The site on this GGDEF domain-containing protein from Acinetobacter nectaris poses a mixed chemical problem. A helical face sets hydrophobic side chains among acidic and amide groups, while neighboring loops and strands present both charges, hydroxyls and backbone. A binder must cover the greasy parts without leaving buried polar groups unpaired. All structures and binding effects here are computed, not measured, and may be mistaken.

Target sequence: MEDLKIGRFLGKSETILIAIIDNFKQVNDSFGHLMEDRVIISLADQLINSFLEAGLYRYGGDEFIILNVETEQEYKKQLEEFCNQFLVKSYEEFKMSVTLSIGYTIFFENQLYFESFKQLLLAHALYRSKSLGKYTVSIY

Starting nanobody: QVQLQESGGGLVQAGGSLRLSCVASGRNAEIRASVWFRQAPGKERKFVAAILGESTTYAESVKGRFTISRDNAKNTVHLQMNSLKPEDTAVYYCHSQIAATNRFYWGKGTQVTVSS

Backbone model:
């Protein structure tokens, strides 16, 4: 967790997000490891193309962390559009309706990446432990 | 058990309009997210429009002509289809996620036929 960088505000805010493939165990159990890998690769490719110049880090089997230096007033809407596009592409490529859940946090000048990242991970873990909805975008 | 029911399909002349509806029924059948697909004769089922929260996404072929919307009070999703073209002829399917189950369900489809 100490490999995250300290962010600087240079007229922008920085964003850390975690993207999770919903029902990932069900994908693996239903279709096997080869399909699981294809879904993971498809997500990684879409993240790279959607968040150019962002840092992409696979945190777990079904979890990705993205560092994005660009922040807009409608960032939640942009992430929701990304989730919609991933669902559409997963159906087109795999005939499966695979969805994402995204949690994100925005930090400003002089906040440490590690503390913001830790806060994001704790909030997301609590959210998941309560079995709350999937296919969502939440700010923490 | 959860069931999705489409309605509003039919025969319409080119340039006309139709409004499709998708209603979820059953215990705890609240719609969280919804997608419309369509399948033309002899073709694969293709994406039309999706709604998640306030965010909407459209296939390029329908952008500006179709509008997806949600009526939470009636647990209904609508697809308003304007300026219809013969190439919009297809069976339209509702594919909606139900909050209580986190599963997506398919409706049985409703036929839309656009004559020239």
């Amino acid at each position: 967790m100490e490999d995250l960088k300290i962010g600087r505000f240079l007229g922008k805010s920085e964003t850390i997000l975690i993207a999770i493939i919903d029902n990932f165990k069900q994908v693996n159990d239903s279709f096997g490891h080869l399909m699981e890998d294809r879904v993971i690769i498809s997500l990684a490719d879409q993240l790279i193309n959607s968040f150019l110049e962002a840092g992409l880090y696979r945190y777990g089997g079904d979890e990705f962390i993205i560092l994005n230096v660009e922040t807009e007033q409608e960032y939640k809407k942009q992430l929701e559009e990304f989730c919609n596009q991933f669902l559409v592409k997963s159906y087109e490529e795999f005939k499966m309706s695979v969805t994402l859940s995204i949690g994100y946090t925005i930090f400003f000048e002089n906040q440490l990446y590690f503390e913001s990242f830790k806060q994001l991970l704790l909030a997301h873990a609590l959210y998941r432990s309560k079995s709350l909805g999937k296919y969502t975008v939440s700010i923490y | 058990q959860v069931q999705l029911q489409e309605s509003g399909g039919g025969l319409v002349q080119a340039g006309g309009s139709l409004r499709l509806s998708c209603v979820a029924s059953g215990r705890n059948a609240e719609i969280r997210a919804s997608v419309w697909f369509r399948q033309a004769p002899g073709k694969e089922r293709k994406f039309v429009a999706a709604i998640l929260g306030e965010s909407t996404t459209y296939a390029e072929s329908v952008k500006g002509r179709f509008t997806i919307s949600r009526d939470n009070a009636k647990n209904t999703v609508h697809l308003q289809m304007n300026s219809l073209k013969p190439e919009d002829t297809a069976v339209y399917y509702c594919h909606s996620q139900i909050a209580a189950t986190n599963r997506f369900y398919w409706g049985k489809g409703t036929q839309v036929t656009v004559s020239s």

Numbering is sequential along each chain, not by an antibody scheme.

## Variant 1: position 54

Swapping CDR2 glutamate 54 to leucine leaves predicted binding about the same, and the starting design is kept. Glu54 only grazes target Lys77 and Glu80, and leucine grazes just Glu80. Binder Ser55 gains a hydrogen bond to Glu80, but side chain 54 appears to contribute little here.

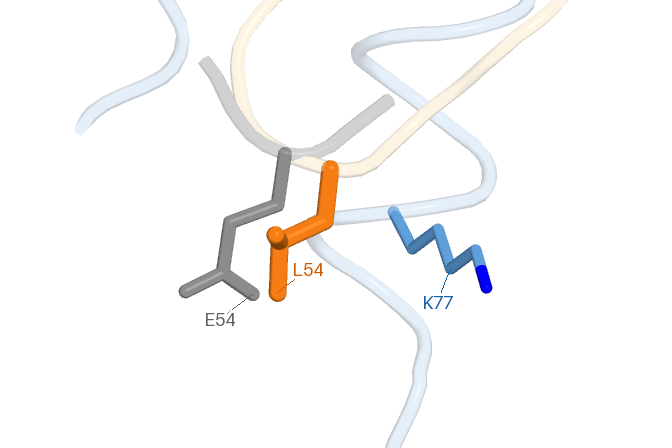
Glutamate 54 to leucine near target Lys77, with the old side chain gray, the new one orange and the target blue. Each close-up shows one of several predicted models, with close polar atoms joined by dashes; a bond that most other predictions lack is treated as absent in the text.

## Variant 2: position 104

Changing CDR3 phenylalanine 104 to tyrosine gives a poorer predicted binder. Phe104 rests against target Leu87, Ser97, Thr99 and Tyr135, whereas the tyrosine variant cannot be placed reliably. The added hydroxyl may lack room or a partner.

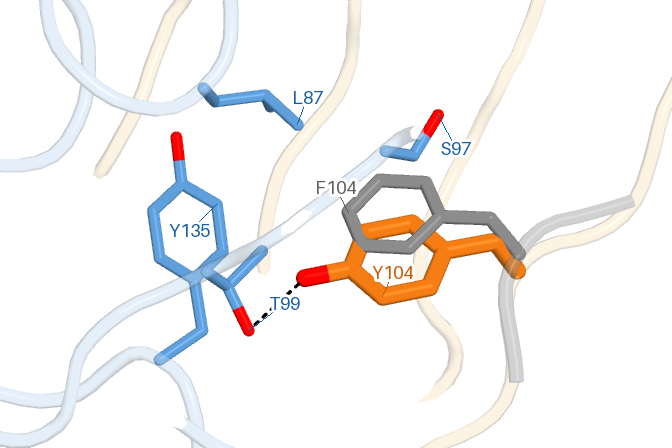
Phenylalanine 104 to tyrosine, with target Leu87, Ser97, Thr99 and Tyr135.

## Variant 3: positions 55 and 104

Together, serine 55 to phenylalanine in CDR2 and phenylalanine 104 to methionine are disfavored by the calculation. One puts a bulky ring where serine lay against target Glu80, and the other replaces the CDR3 ring with a flexible chain. No dependable binding arrangement emerges, and either swap could be responsible.

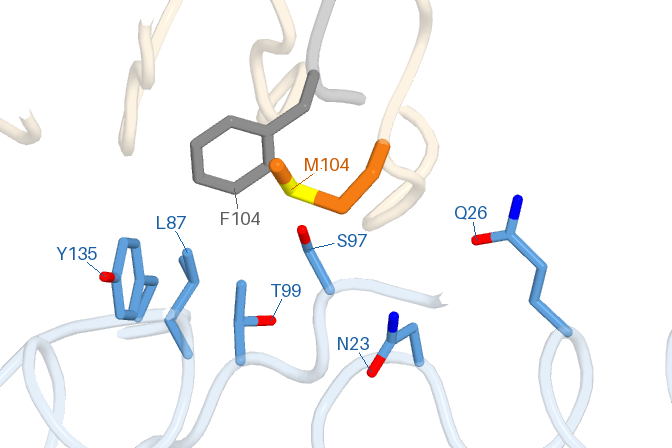
Phenylalanine 104 to methionine, with target Leu87, Ser97, Thr99 and Tyr135.

## Variant 4: position 52

Swapping CDR2 leucine 52 to glycine yields a better predicted binder, now the best design so far. Leucine lay against target Glu80 and Tyr135; glycine only brushes these and Asn84. The backbones of binder Glu54 and Ser55 gain hydrogen bonds to target Glu80 and Asn84, respectively, while binder Gln97 and Phe104 leave target Tyr135. Removing the side chain probably lets the loop settle against the helix.

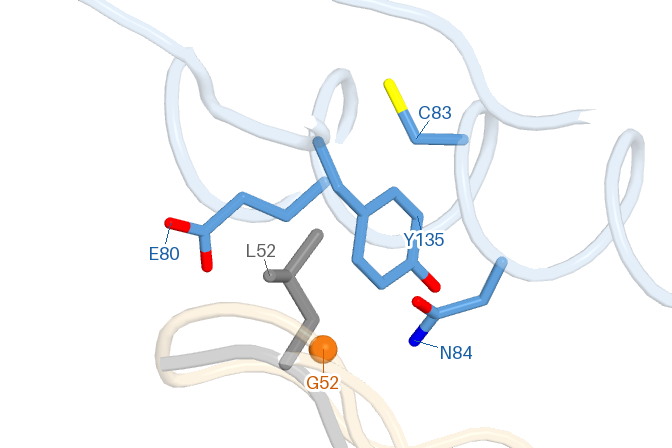
Leucine 52 to glycine, with target Glu80, Asn84 and Tyr135.

## Variant 5: positions 56 and 104

With CDR2 threonine 56 to serine and phenylalanine 104 to glutamine, the nanobody is far less likely to bind, by the model. Thr56 only skimmed target Asn84, while Phe104 covered target Leu87, Ser97 and Thr99. The variant's placement is uncertain. A polar amide may suit Leu87 poorly, but the swaps are not separated.

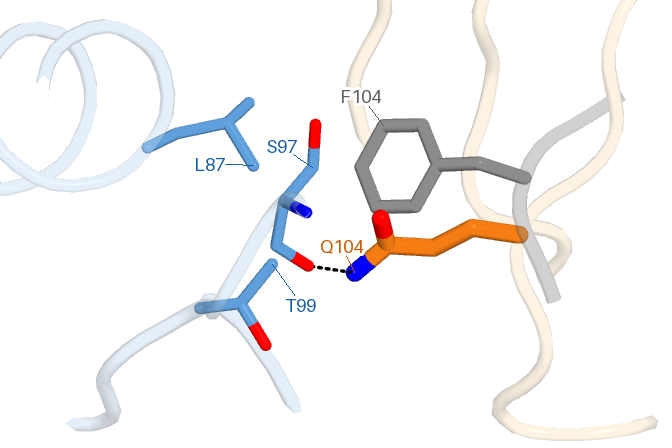
Phenylalanine 104 to glutamine, with target Leu87, Ser97 and Thr99.

## Variant 6: position 55

Serine 55 to arginine is strongly disfavored by the calculation. This CDR2 serine sits against target Glu80, hydrogen-bonds to the backbone of target Lys77, and reaches target Asn84 through its own backbone. Arginine could in principle pair with Glu80, yet no reliable complex results. A long side chain probably crowds this close approach.

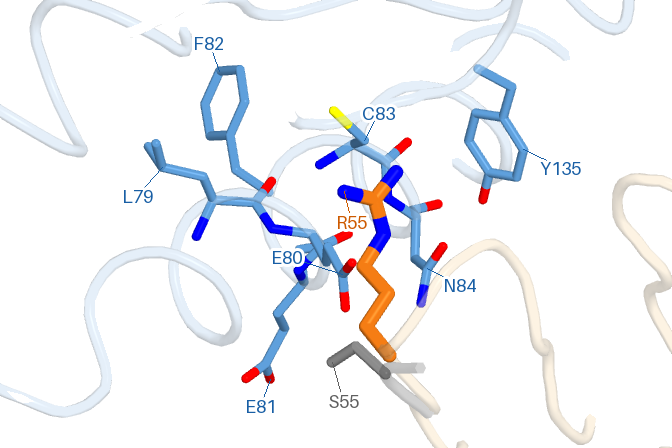
Serine 55 to arginine, laid onto the earlier design's pose, with target Glu80, Glu81 and Asn84.

## Variant 7: positions 100 and 104

Alanine 100 to glutamate with phenylalanine 104 to valine, both in CDR3, makes a much better predicted binder and becomes the best design so far. Binder position 100 has no lasting target contact before or after. Valine keeps the contact with target Ser97 but gives up Leu87 and Thr99.

Elsewhere, binder Arg32 gains a hydrogen bond to the target Gly133 backbone, and binder Gln97 gains one to target Asp22. Binder His95 settles against target Ser97, while binder Ala33 leaves target Tyr135. The compact valine may let neighboring polar groups approach, although neither swap can be credited alone.

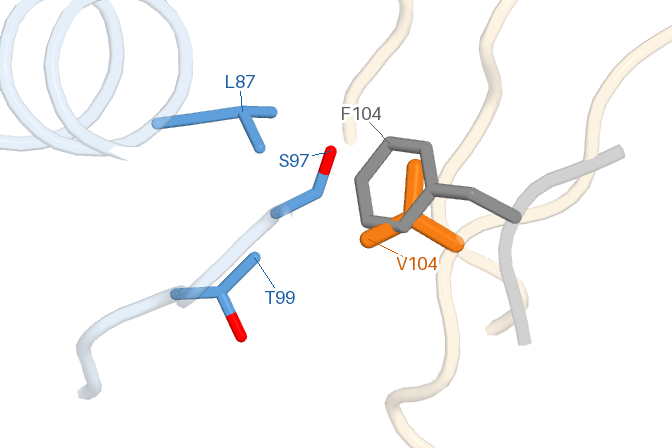
Phenylalanine 104 to valine, with target Leu87, Ser97 and Thr99.

## Variant 8: positions 52 and 102

Returning glycine 52 to leucine while changing CDR3 asparagine 102 to glycine gives a much poorer predicted binder. Leucine again leans on target Glu80 and Tyr135, replacing glycine's backbone hydrogen bond to Asn84. Position 102 loses its contact with target Asp22 and its backbone bond to Asn23.

The nanobody shifts and gains some contacts, but binder Glu54 and Ser55 lose their backbone bonds to target Glu80, and binder Arg32 its bond to target Gly133. This fits leucine propping CDR2 away, though Gly102 may also contribute.

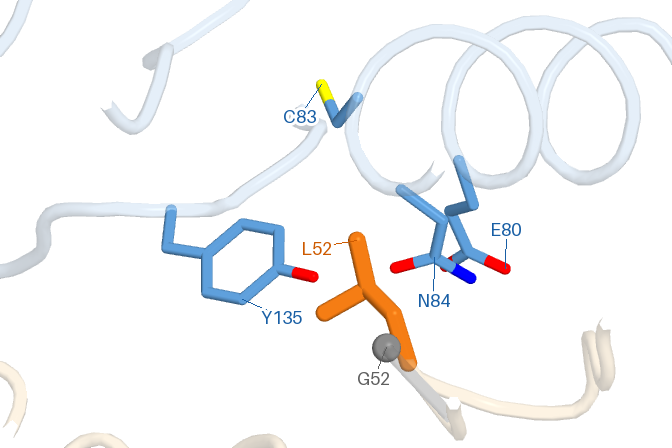
Glycine 52 to leucine, with target Glu80, Asn84 and Tyr135.

## Variant 9: positions 32 and 54

The calculation strongly disfavors CDR1 arginine 32 to serine combined with glutamate 54 to aspartate, and finds no trustworthy placement. Arg32 formed a salt bridge with target Asp22 and hydrogen bonds to target Ser101 and the Gly133 and Tyr135 backbones. Glu54 bonded to target Glu80 through its backbone. Serine is too short to span arginine's partners, a plausible cause that this pair does not isolate.

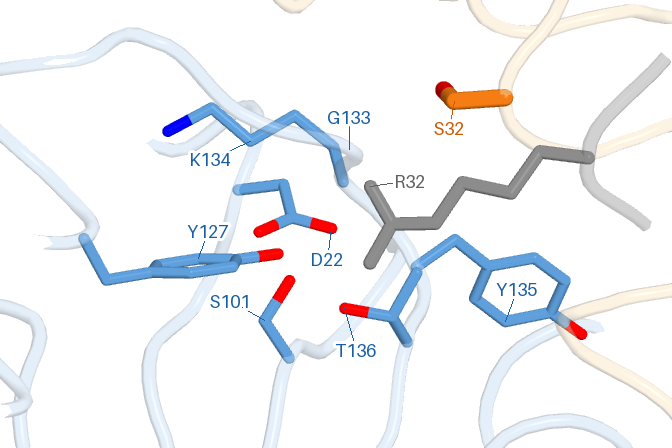
Arginine 32 to serine, with target Asp22, Ser101, Gly133 and Tyr135.

## Variant 10: position 102

Asparagine 102 to tyrosine is favored by the calculation and is carried forward. Like asparagine, tyrosine lies against target Asp22 and bonds to Asn23 through its backbone. Binder Thr57 gains a hydrogen bond to target Asn84, and binder Ala99 meets target Lys134. The ring may steady CDR3, but its unchanged contacts do not explain the gain.

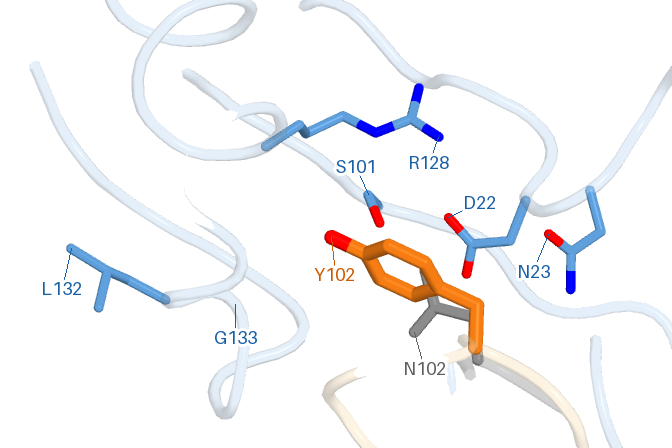
Asparagine 102 to tyrosine, with target Asp22 and Asn23.

## Variant 11: positions 53 and 102

CDR2 glycine 53 to alanine with tyrosine 102 back to asparagine is less likely to bind, by the model. Ala53 gains a backbone hydrogen bond to target Glu80, and Asn102 adds a bond to target Asp22. However, binder Arg32 loses its salt bridge to Asp22, and binder Gly52 and Ser55 lose backbone bonds to target Asn84. The new bonds apparently fail to compensate, with neither swap singled out.

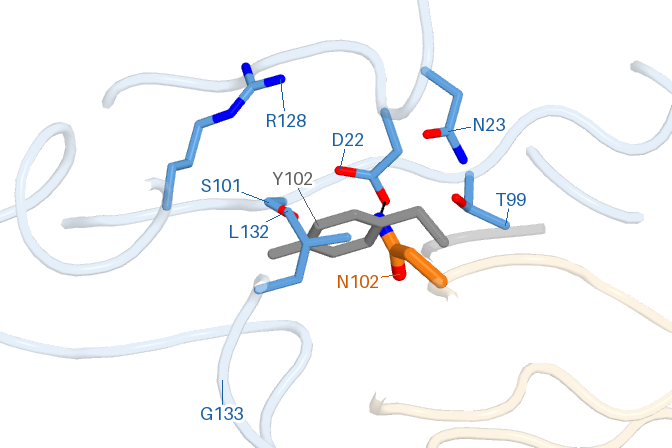
Tyrosine 102 to asparagine, with target Asp22 and Asn23.

## Variant 12: position 53

Changing glycine 53 to asparagine produces a far poorer predicted binder that cannot be reliably positioned. Glycine makes only glancing contact with target Glu80, Tyr135 and Thr136. A side chain may not fit there, or the CDR2 turn may need glycine's backbone freedom.

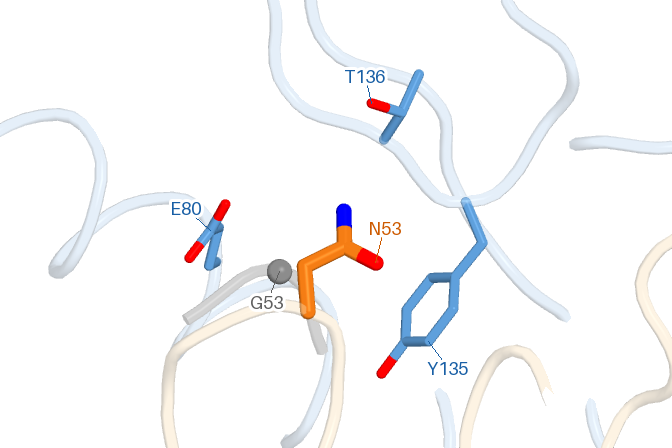
Glycine 53 to asparagine, with target Glu80, Tyr135 and Thr136.

## Variant 13: position 54

Glutamate 54 to lysine is heavily disfavored by the calculation, which yields no dependable complex. Glu54 bonds to target Glu80 through its backbone, so the contacts do not explain the loss. Since leucine was tolerated in the starting design, positive charge near target Lys77 is one possible cause.

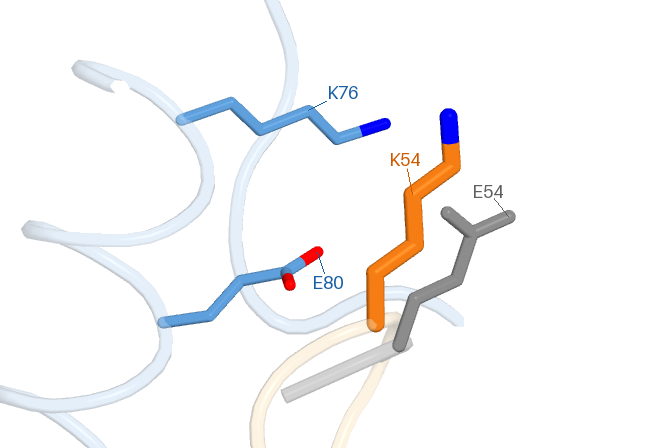
Glutamate 54 to lysine, laid onto the earlier design's pose, with target Lys76 and Glu80.

## Variant 14: position 101

Swapping CDR3 threonine 101 to glutamine makes binding much less likely, by the model. Threonine's backbone hydrogen bond to target Asn23 disappears, and glutamine finds no stable partner. Binder Glu30 loses its salt bridge to target Lys134, and binder Arg32 its links to target Asp22 and Ser101. The short, branched threonine may hold a loop shape that supports CDR1.

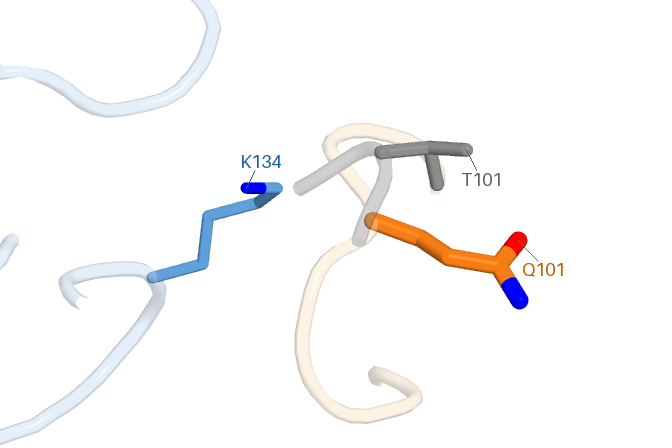
Threonine 101 to glutamine, with target Lys134.

## Variant 15: position 32

Arginine 32 to lysine gives a much poorer predicted binder with no reliable placement. Arginine pairs with target Asp22 and hydrogen-bonds to target Ser101 and the backbones of Leu100, Gly133 and Tyr135. Lysine keeps the charge, but its amine probably cannot replace the flat guanidinium group's spread of donors.

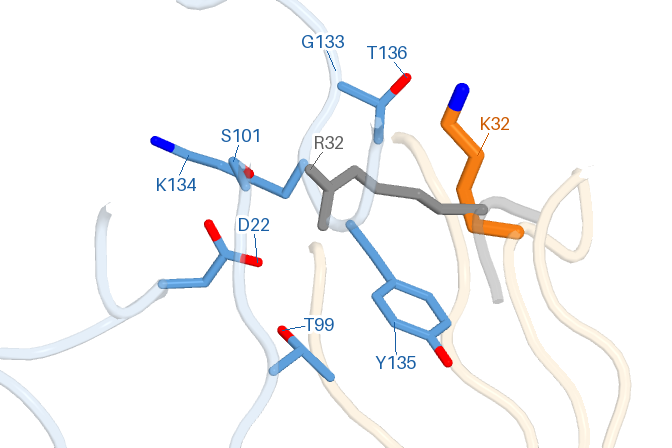
Arginine 32 to lysine, with target Asp22, Ser101, Gly133 and Tyr135.

## The resulting design

The best design overall is variant 10, which carries leucine 52 to glycine, alanine 100 to glutamate, asparagine 102 to tyrosine and phenylalanine 104 to valine. It is a far better predicted binder than the start, with a moderately confident interface.

Final sequence: QVQLQESGGGLVQAGGSLRLSCVASGRNAEIRASVWFRQAPGKERKFVAAIGGESTTYAESVKGRFTISRDNAKNTVHLQMNSLKPEDTAVYYCHSQIAETYRVYWGKGTQVTVSS

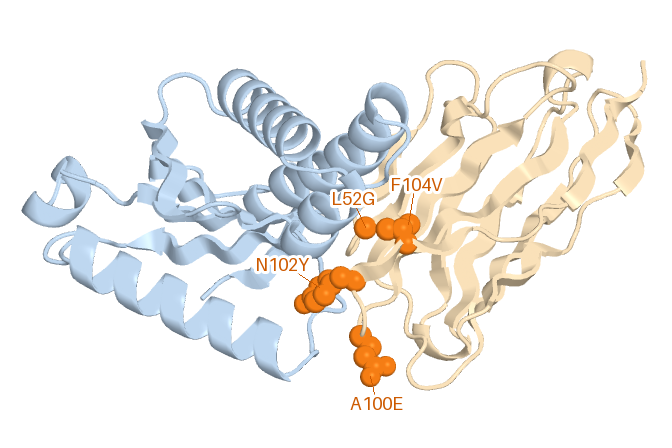
The final complex, with the target pale blue, the binder pale orange and side chains that differ from the start as orange spheres.

## What the target asks of a binder

At the target's loops, the predictions favor arginine at binder position 32, engaging Asp22 and nearby backbone, with threonine at 101 and tyrosine at 102 bonding to Asn23 through their backbones. Along the helix, they favor glycines at 52 and 53 and a small serine at 55, letting the CDR2 backbone reach target Glu80 and Asn84. Compact valine at 104 is favored in combination with Glu100.

Binder Val35, Phe37, Phe47 and Trp106 cover target Leu87, Val88 and Tyr91, while binder Glu30 and Glu44 pair with target Lys134 and Lys95; none of these binder positions was varied. The predictions argue against added bulk at 52, 53 or 55, lysine at 32 or 54, glutamine at 101 and tyrosine at 104.